Designing a minibinder against the hydrogen peroxide-inducible genes activator

A methionine lies midway along a helix of our target, its flexible, oily side chain flanked by other nonpolar residues, with lysines and an arginine farther out. The target is the hydrogen peroxide-inducible genes activator from Pseudomonadota, and the binder is a helical protein of 73 residues. Every structure and every shift in binding here comes from computation, with nothing measured.

Target sequence: MNWDDLHVLAVLQSEGSLAGAARSLGVNHATVSRRISALEESLGHKLVRRLARSTPLTDKGRKIAEIAMQMEEQAHRVERLAHAAQGTLSGRIRLTAPPVLVSELIIPALRELRATHPDLQIVLSANSHLASLDSGEADLAVRMVEPQGRQNIIRKIGSVAFGLYATSDVAKLPRNQWRFIAFDETLAHVPQQRWLEEFAGDRPLDLLTGDFHSQRAAAETGLGVALLPCVMAERCPNLSRVADEHPEPRPVWLVIHTDLKDSPAVRAVADILIQVIR

Starting binder: SSIIYEAFEKAIKIFLKNIDDDPKNSEEEFKKQYDELLDEFKKDGDLTDEEIKVIEKFFEFFLEEFKEWKESQ

This is the structural model for those sequences.
């Protein structure tokens, strides 16, 4: 049985017609009808009556649709809690964060976490996109974009400062001859990219990459000036800050689904993140 | 998880059978079928306390629907 098919039945009840349900779901009538038929076959009962000009729910269909509506949130809650409980039972915690925060702040902090909680297994996903907390793909998320969601605990836990960095050879060039290393179009809309484009003006953005680690490596090679997290660039002995101009620091957000707020393992990880990210 | 979806599907099938095939079952006999189903899932040995709580919530909702069905008969 598929939860999506139960959802289709609930939408059909709410909309009152196949046409209405198809419009609401963004699919055609045949797709709605097939999903309802698949659900009926799986359950062994008729849930709708197929009449010439209408598709009313049977008494059984209405009761199943009502229960499915009430229980959809509980089923998602169990998916989240099942992932958290596996983490607790096996000592497993799933954390997602932007790659630069993973490498520069989170991984270094894991030494302390291991010392105080040696039985925790951390599953760490370094990506710029939010894994869904609602489906249980992550127990905690760290974001550099203000998160949304009524079912989440959201806390600003610090900020990341940025600066313009280059090798000494590049820094010696006149500023009107500088060339820049920047994000490609996958991150064209982030605040630091927009700021850099405005700062550069007519000066070329010669190398476009998808992440800060590639930008750091390019800057260390002497390929141009990069806007880098200060925490990253300060660890690079051949890079120096080359300008006083910088964007506003980006806030860093911790995100936890409300259902997990009382998990001891989630709290232990959250406390370390709050301590180190500031 | 697949276990929660499986519990839900089986709970729905038990409910539909009782209102269609065995309408004379008492609330206690209906509840006993869910208690037995929960015991079957527990024998597989991997349910968390939170999974058990949510499955029990499913069964409570179905029990309330069964009570309403019987009162309407």
């Amino acid at each position: 049985m598929n939860w999506d098919d139960l959802h289709v039945l609930a939408v059909l009840q709410s909309e009152g017609s196949l046409a209405g349900a198809a419009r609401s779901l963004g699919v055609n009538h045949a797709t709605v009808s097939r999903r309802i038929s698949a659900l009926e076959e799986s359950l062994g009962h008729k849930l709708v009556r197929r009449l010439a000009r209408s598709t009313p729910l049977t008494d059984k269909g209405r009761k199943i649709a009502e229960i499915a509506m009430q229980m959809e949130e509980q089923a998602h809650r169990v998916e989240r809690l099942a992932h958290a409980a596996q983490g607790t039972l096996s000592g497993r915690i799933r954390l997602t964060a932007p790659p630069v925060l993973v490498s520069e702040l989170i991984i270094p902090a894991l030494r302390e976490l291991r010392a105080t909680h040696p039985d925790l297994q951390i599953v760490l996903s370094a990506n710029s996109h939010l894994a869904s907390l609602d489906s249980g793909e992550a127990d905690l998320a760290v974001r550099m974009v203000e998160p949304q969601g009524r079912q989440n605990i959201i806390r600003k836990i610090g900020s990341v400062a940025f600066g313009l960095y280059a090798t000494s050879d590049v820094a010696k060039l006149p500023r009107n001859q500088w060339r820049f290393i920047a994000f490609d179009e996958t991150l064209a809309h982030v605040p630091q990219q927009r700021w850099l484009e405005e700062f550069a003006g007519d000066r070329p953005l010669d190398l476009l990459t998808g992440d800060f680690h590639s930008q750091r490596a390019a800057a260390e090679t002497g390929l141009g000036v990069a806007l880098l997290p200060c925490v990253m660039a300060e660890r690079c002995p051949n890079l120096s800050r080359v300008a006083d101009e910088h964007p506003e620091p980006r806030p860093v957000w911790l995100v936890i689904h409300t259902d997990l707020k009382d998990s001891p393992a989630v709290r232990a990880v959250a406390d370390i993140l709050i301590q180190v990210i500031r | 998880s697949s276990i929660i979806y499986e519990a839900f599907e089986k709970a729905i099938k038990i409910f539909l059978k009782n209102i269609d095939d065995d309408p004379k079952n008492s609330e206690e006999e209906f509840k006993k079928q869910y208690d037995e189903l929960l015991d079957e899932f527990k024998k597989d040995g991997d349910l968390t306390d939170e999974e058990i709580k949510v499955i029990e919530k499913f069964f409570e909702f179905f029990l309330e629907e069964f009570k309403e069905w019987k009162e309407s008969q």

The methionine is target M71, and the binder meets it with its first and third helices. Each round mutates the running best, initially the starting binder, and is compared with it.

Round 1. Binder E9 rests on target M1 and hydrogen bonds to target S42, while binder K13 bonds to the S42 backbone and touches target L43. What do E9L and K13R do?

Result: Predicted binding is essentially unchanged, and neither mutation is kept. L9 still touches M1 but cannot hydrogen bond through its side chain. R13 keeps the lysine's contacts and adds a bond to S42, so loss and gain may cancel.

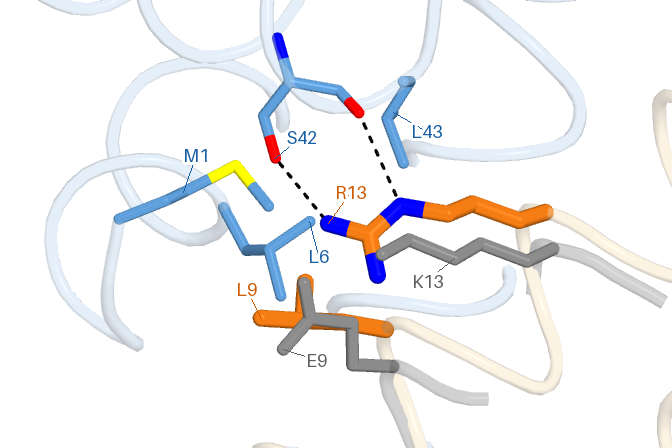
E9L and K13R beside target M1, S42 and L43, with old side chains gray, new ones orange and target residues blue. Only one of the repeated predictions is pictured each time, with dashes for its possible hydrogen bonds; the text goes by what most predictions agree on, which may be fewer bonds.

Round 2. Binder F8 lies against target W3, I67 and M71, and binder E9 meets target M1 and S42. How does the design fare with F8L and E9Q?

Result: It is less likely to bind, by the model, which cannot place it reliably on the target. Position 9 has just tolerated a change, so suspicion falls on F8L: leucine may be too small to span that nonpolar patch.

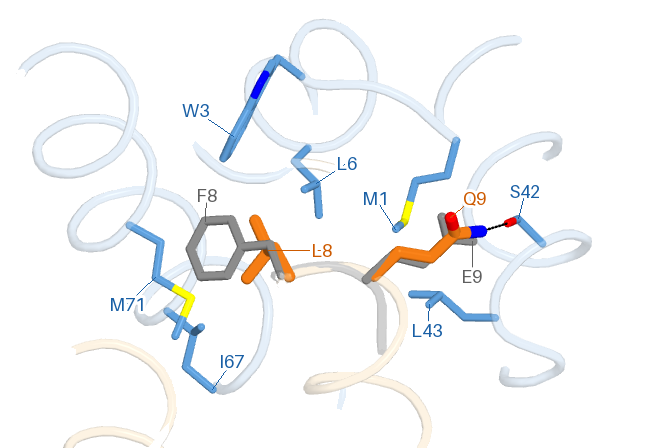
F8L and E9Q near target M1, W3, S42, I67 and M71.

Round 3. Binder D20 forms a salt bridge with target K60. What if D20Q accompanies F8L, which again replaces the ring touching target W3, I67 and M71?

Result: Predicted affinity decreases, with no dependable pose. Two setbacks sharing F8L strengthen the case for the ring, although losing the charge at 20 could also contribute.

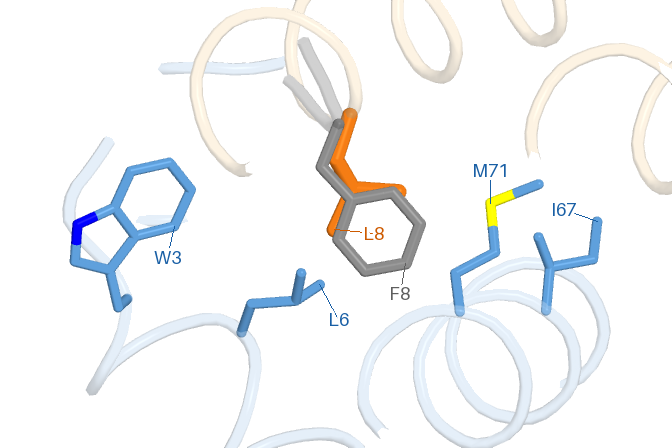
F8L among target W3, L6, I67 and M71.

Round 4. Binder Y5 touches target W3, and binder L16 sits against target H45, K60 and I64. Where do Y5H and L16Y take us?

Result: The prediction is about level, so the starting binder stays. H5 touches target N2 instead, and Y16 keeps K60 and I64 but leaves H45. Binder F61 gains target I67, while binder F15 and E65 give up packing contacts. This version of the interface seems able to rearrange around the new rings.

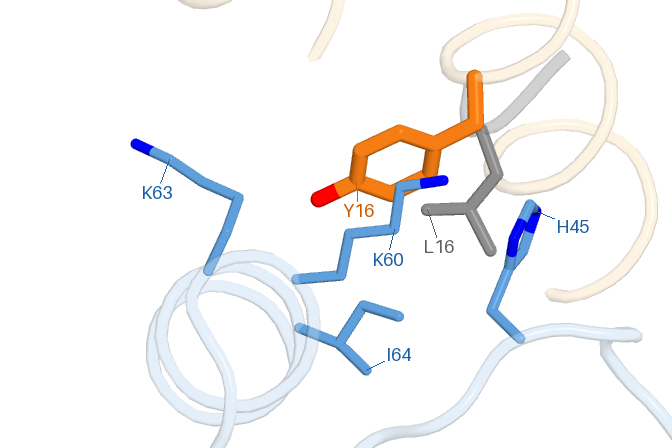
L16Y with target H45, K60, K63 and I64.

Round 5. Binder I12 nestles against target M1, L43 and I64, one helical turn from binder F8 and its target partners W3, I67 and M71. What follows from F8Y and I12Q?

Result: The design comes out behind in the prediction, and its placement is uncertain. Both mutations bring polar groups into oily surroundings, where they would probably shed water without finding partners. Either could be responsible.

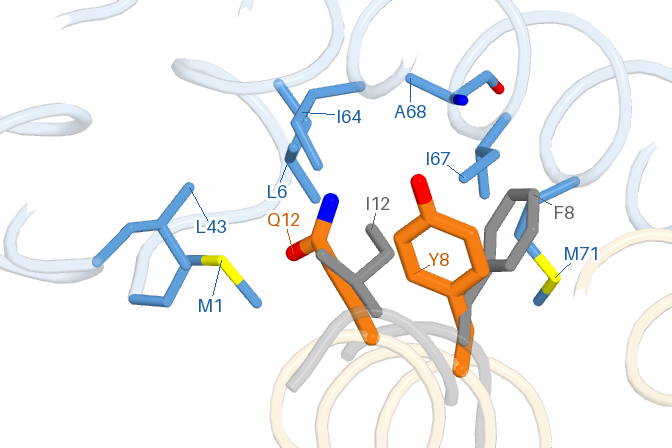
F8Y and I12Q facing target M1, L43, I64, I67 and M71.

Round 6. Binder E9 contacts target M1 and S42, binder F15 touches target K63, and binder F58 lies on target M71. What is the effect of E9D, F15A and F58D together?

Result: Predicted binding is reduced, and no trustworthy complex emerges. A carboxylate against methionine is a plausible culprit, but the shorter reach at 9 and the missing ring at 15 cannot be excluded.

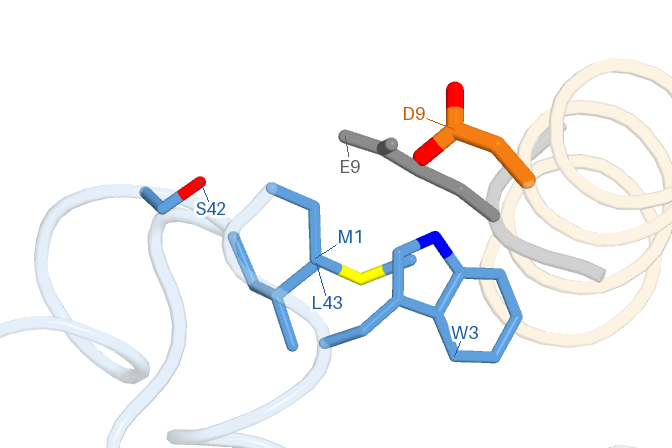
E9D near target M1, W3, S42 and L43.

Round 7. Binder F58 and F61 both press on target M71. What happens with the smaller aliphatic side chains of F58I and F61L?

Result: Predicted affinity increases greatly, and this becomes the running best. I58 holds on to M71, while L61 reaches target I67 and Q70 as well. Binder I4, F8 and I19 gain target A75, A68 and K60 respectively, though binder K13 loses its hydrogen bond. Perhaps the two rings crowded the methionine, and the smaller pair lets the helices settle.

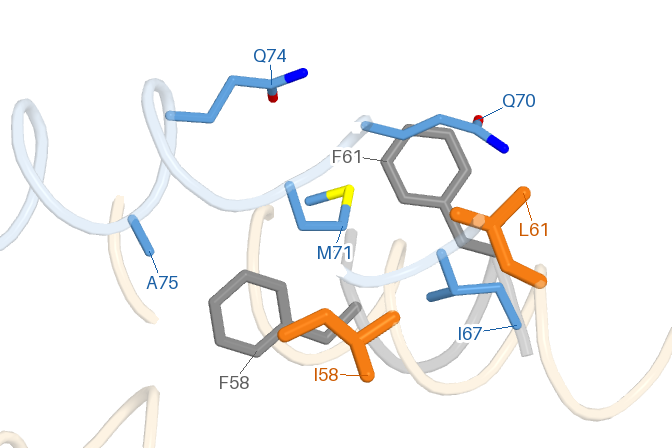
F58I and F61L around target I67, Q70, M71 and Q74.

Round 8. Binder I12 now touches target L43 and I64, binder V54 touches target V78, and binder K32 has no lasting target contact. How do I12L, K32Q and V54A compare?

Result: The design comes out far ahead in the prediction, and all three are carried forward. L12 keeps the same partners, A54 meets target Q74, and Q32 stays off the interface. Binder I4 and Y5 gain target M71, and Y5 also gains target E72, while binder F8 leaves target W3. Reshaped side chains at 12 and 54 may let the binder seat better, but no single mutation can be credited.

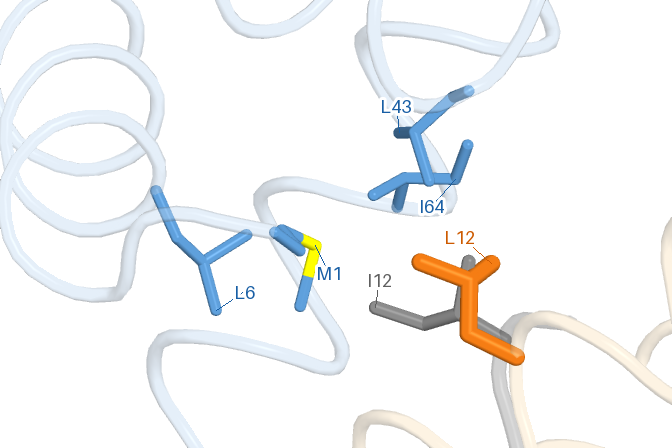
I12L beside target M1, L6, L43 and I64.

Round 9. Binder Y5 now covers target W3, M71, E72 and A75, binder L16 touches target L43, H45 and K60, and binder D20 hydrogen bonds to H45. What do we get from Y5I, L16E and D20Y?

Result: The binder is much less likely to bind, by the model, and has no reliable pose. A broad ring disappears, a charge arrives beside L43, and a hydrogen bonding carboxylate is removed. Any of these might be costly.

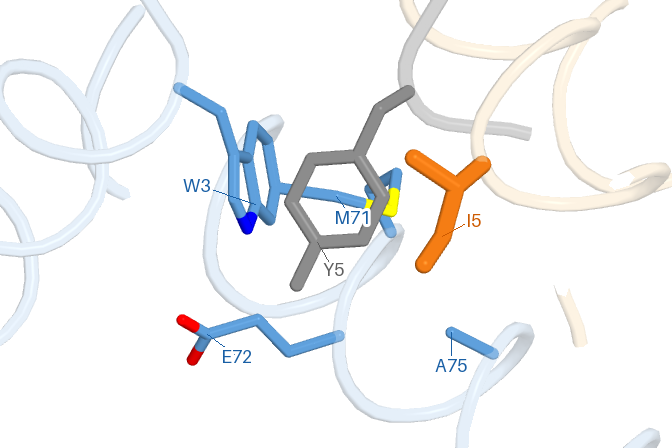
Y5I against target W3, M71, E72 and A75.

Round 10. Binder I19 leans on target K60, near binder L16 and its target partners L43, H45 and K60. What comes of L16M and I19L, both chemically conservative?

Result: Predicted binding is sharply reduced, and the pair is dropped. M16 trades K60 for target I64, and L19 only grazes K60. Farther away, binder Y5 loses target E72, and binder E9 loses its bond to the target M1 backbone. A shift at one end of the helix may disturb the other, though these contacts hardly explain so large a fall.

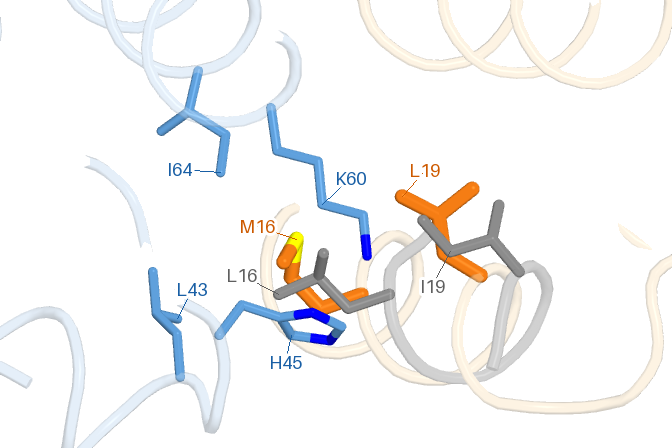
L16M and I19L near target L43, H45, K60 and I64.

Round 11. Binder E50 forms a salt bridge with target R77 and touches target L81, while binder Y5 spans target W3, M71, E72 and A75. How do Y5W and E50Y perform?

Result: They fall far behind in the prediction. W5 touches target W3, L6 and M71 but leaves E72 and A75. Y50 lies on target L81 and A82 without the salt bridge, and binder E9 loses its bonds to target M1 and W3. The extra nonpolar surface apparently fails to repay the lost polar contacts.

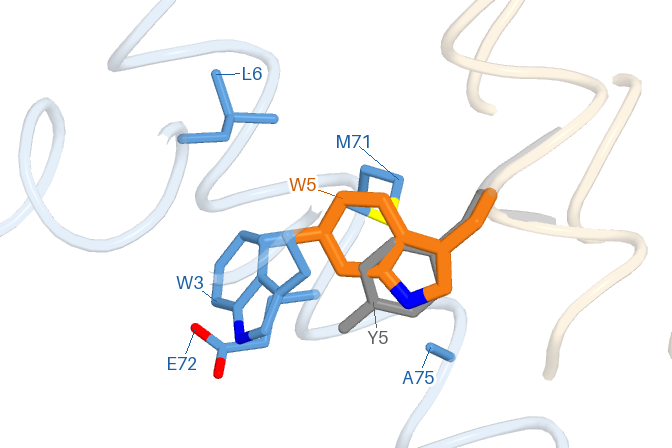
Y5W among target W3, L6, M71, E72 and A75.

Round 12. Binder L12 touches target L43 and I64, and binder L16 touches target L43, H45 and K60. What if one shrinks and the other grows, through L12A and L16F?

Result: Predicted affinity decreases steeply. A12 scarcely reaches its partners, and although F16 adds I64, binder Y5 slips off target E72 and A75. Since an aromatic at 16 was tolerated in round 4, a gap at 12 is the likelier cause, but the binder has changed since then.

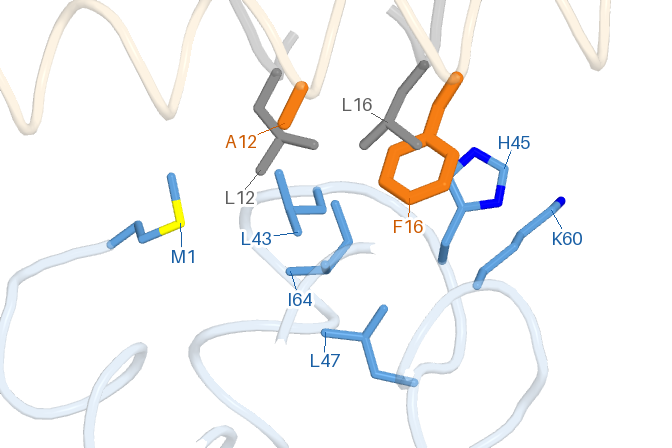
L12A and L16F with target L43, H45, K60 and I64.

Round 13. Binder I4 rests on target M71 and A75, and binder I19 on target K60. What is the verdict on I4L and I19E?

Result: The model finds this design far less likely to bind. E19 makes salt bridges with target K60 and K63, but L4 leaves M71 for target V78. Binder Y5 loses target E72 and A75, and binder E9 loses its bond to target W3. The new charge pairs seem unable to offset the disturbed packing.

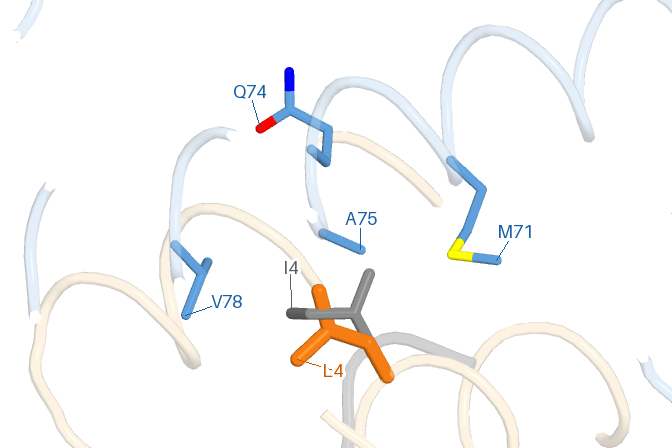
I4L near target M71, Q74, A75 and V78.

Round 14. Binder P23 sits in a loop without steady target contact. What happens when P23S joins I19E, which again replaces the isoleucine on target K60?

Result: Predicted binding is about the same, and the running best stands. E19 pairs with K60, S23 stays clear of the target, and binder E65 loses its salt bridge with target K63. Unless P23S hides a penalty, glutamate at 19 is tolerated, which points to I4L as the trouble in round 13.

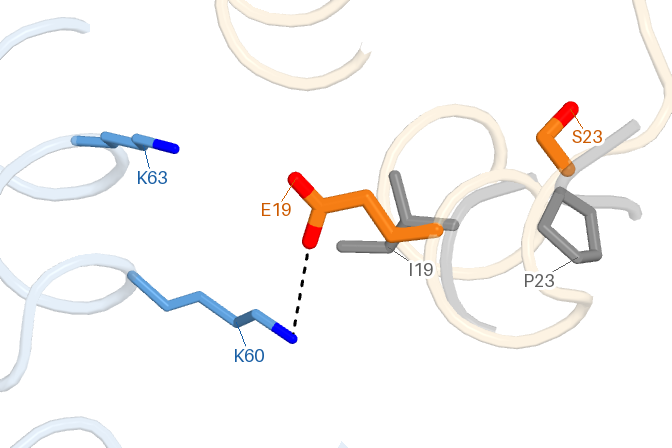
I19E and P23S with target K60 and K63.

Round 15. Binder E65 lies against target K63 and I67 and forms a salt bridge with K63, while binder D35 makes no regular target contact. What do D35Q and E65Y bring?

Result: Predicted binding is improved, and both are kept. Y65 packs against K63 and I67, and Q35 remains away from the target. A ring may suit the isoleucine and the lysine's hydrocarbon stem better than a carboxylate does, and in this design binder E68 pairs with the K63 charge. D35Q could also contribute indirectly.

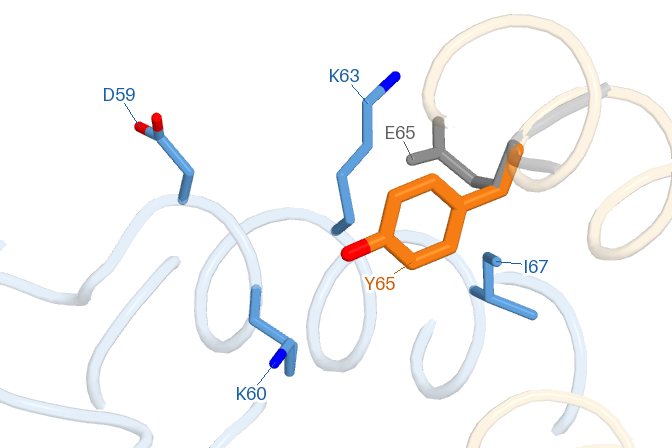
E65Y beside target D59, K60, K63 and I67.

This design is the best overall, carrying I12L, K32Q, D35Q, V54A, F58I, F61L and E65Y. It comes out far ahead of the start in the prediction, with a confidently modelled interface.

Final binder: SSIIYEAFEKALKIFLKNIDDDPKNSEEEFKQQYQELLDEFKKDGDLTDEEIKAIEKIFELFLEYFKEWKESQ

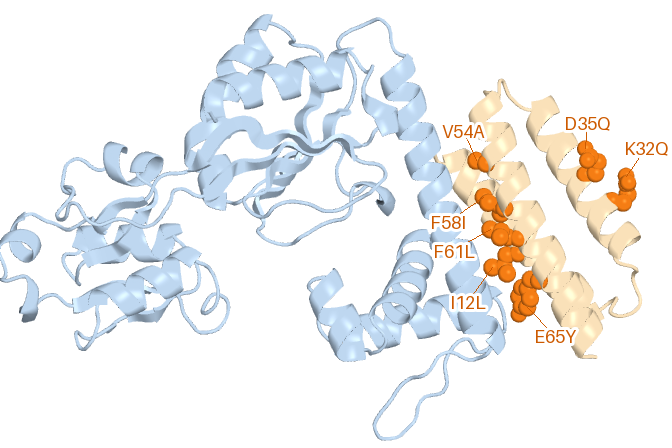
The final complex, with the target pale blue, the binder pale orange and side chains that differ from the start as orange spheres.

So what does this target want? The predictions favor closely fitted nonpolar side chains around target I64, I67 and M71. On the binder's first helix, that means isoleucine at 4, tyrosine at 5, phenylalanine at 8 and leucines at 12 and 16. On its third helix, they favor alanine at 54, aliphatic residues at 58 and 61, and tyrosine at 65. Polar contacts line the edges, with binder E9 bonding to target M1 and W3, binder D20 to target H45, binder E50 to target R77 and binder E68 to target K63.

Because the mutations came in groups, these preferences are inferences. The predictions argue against replacing binder F8, making binder position 12 tiny or polar, placing charge against target M71, or crowding it with rings at binder positions 58 and 61. An added salt bridge at the rim brings no evident gain, and once the fit is close, even exchanging isoleucine for leucine may carry a large predicted cost.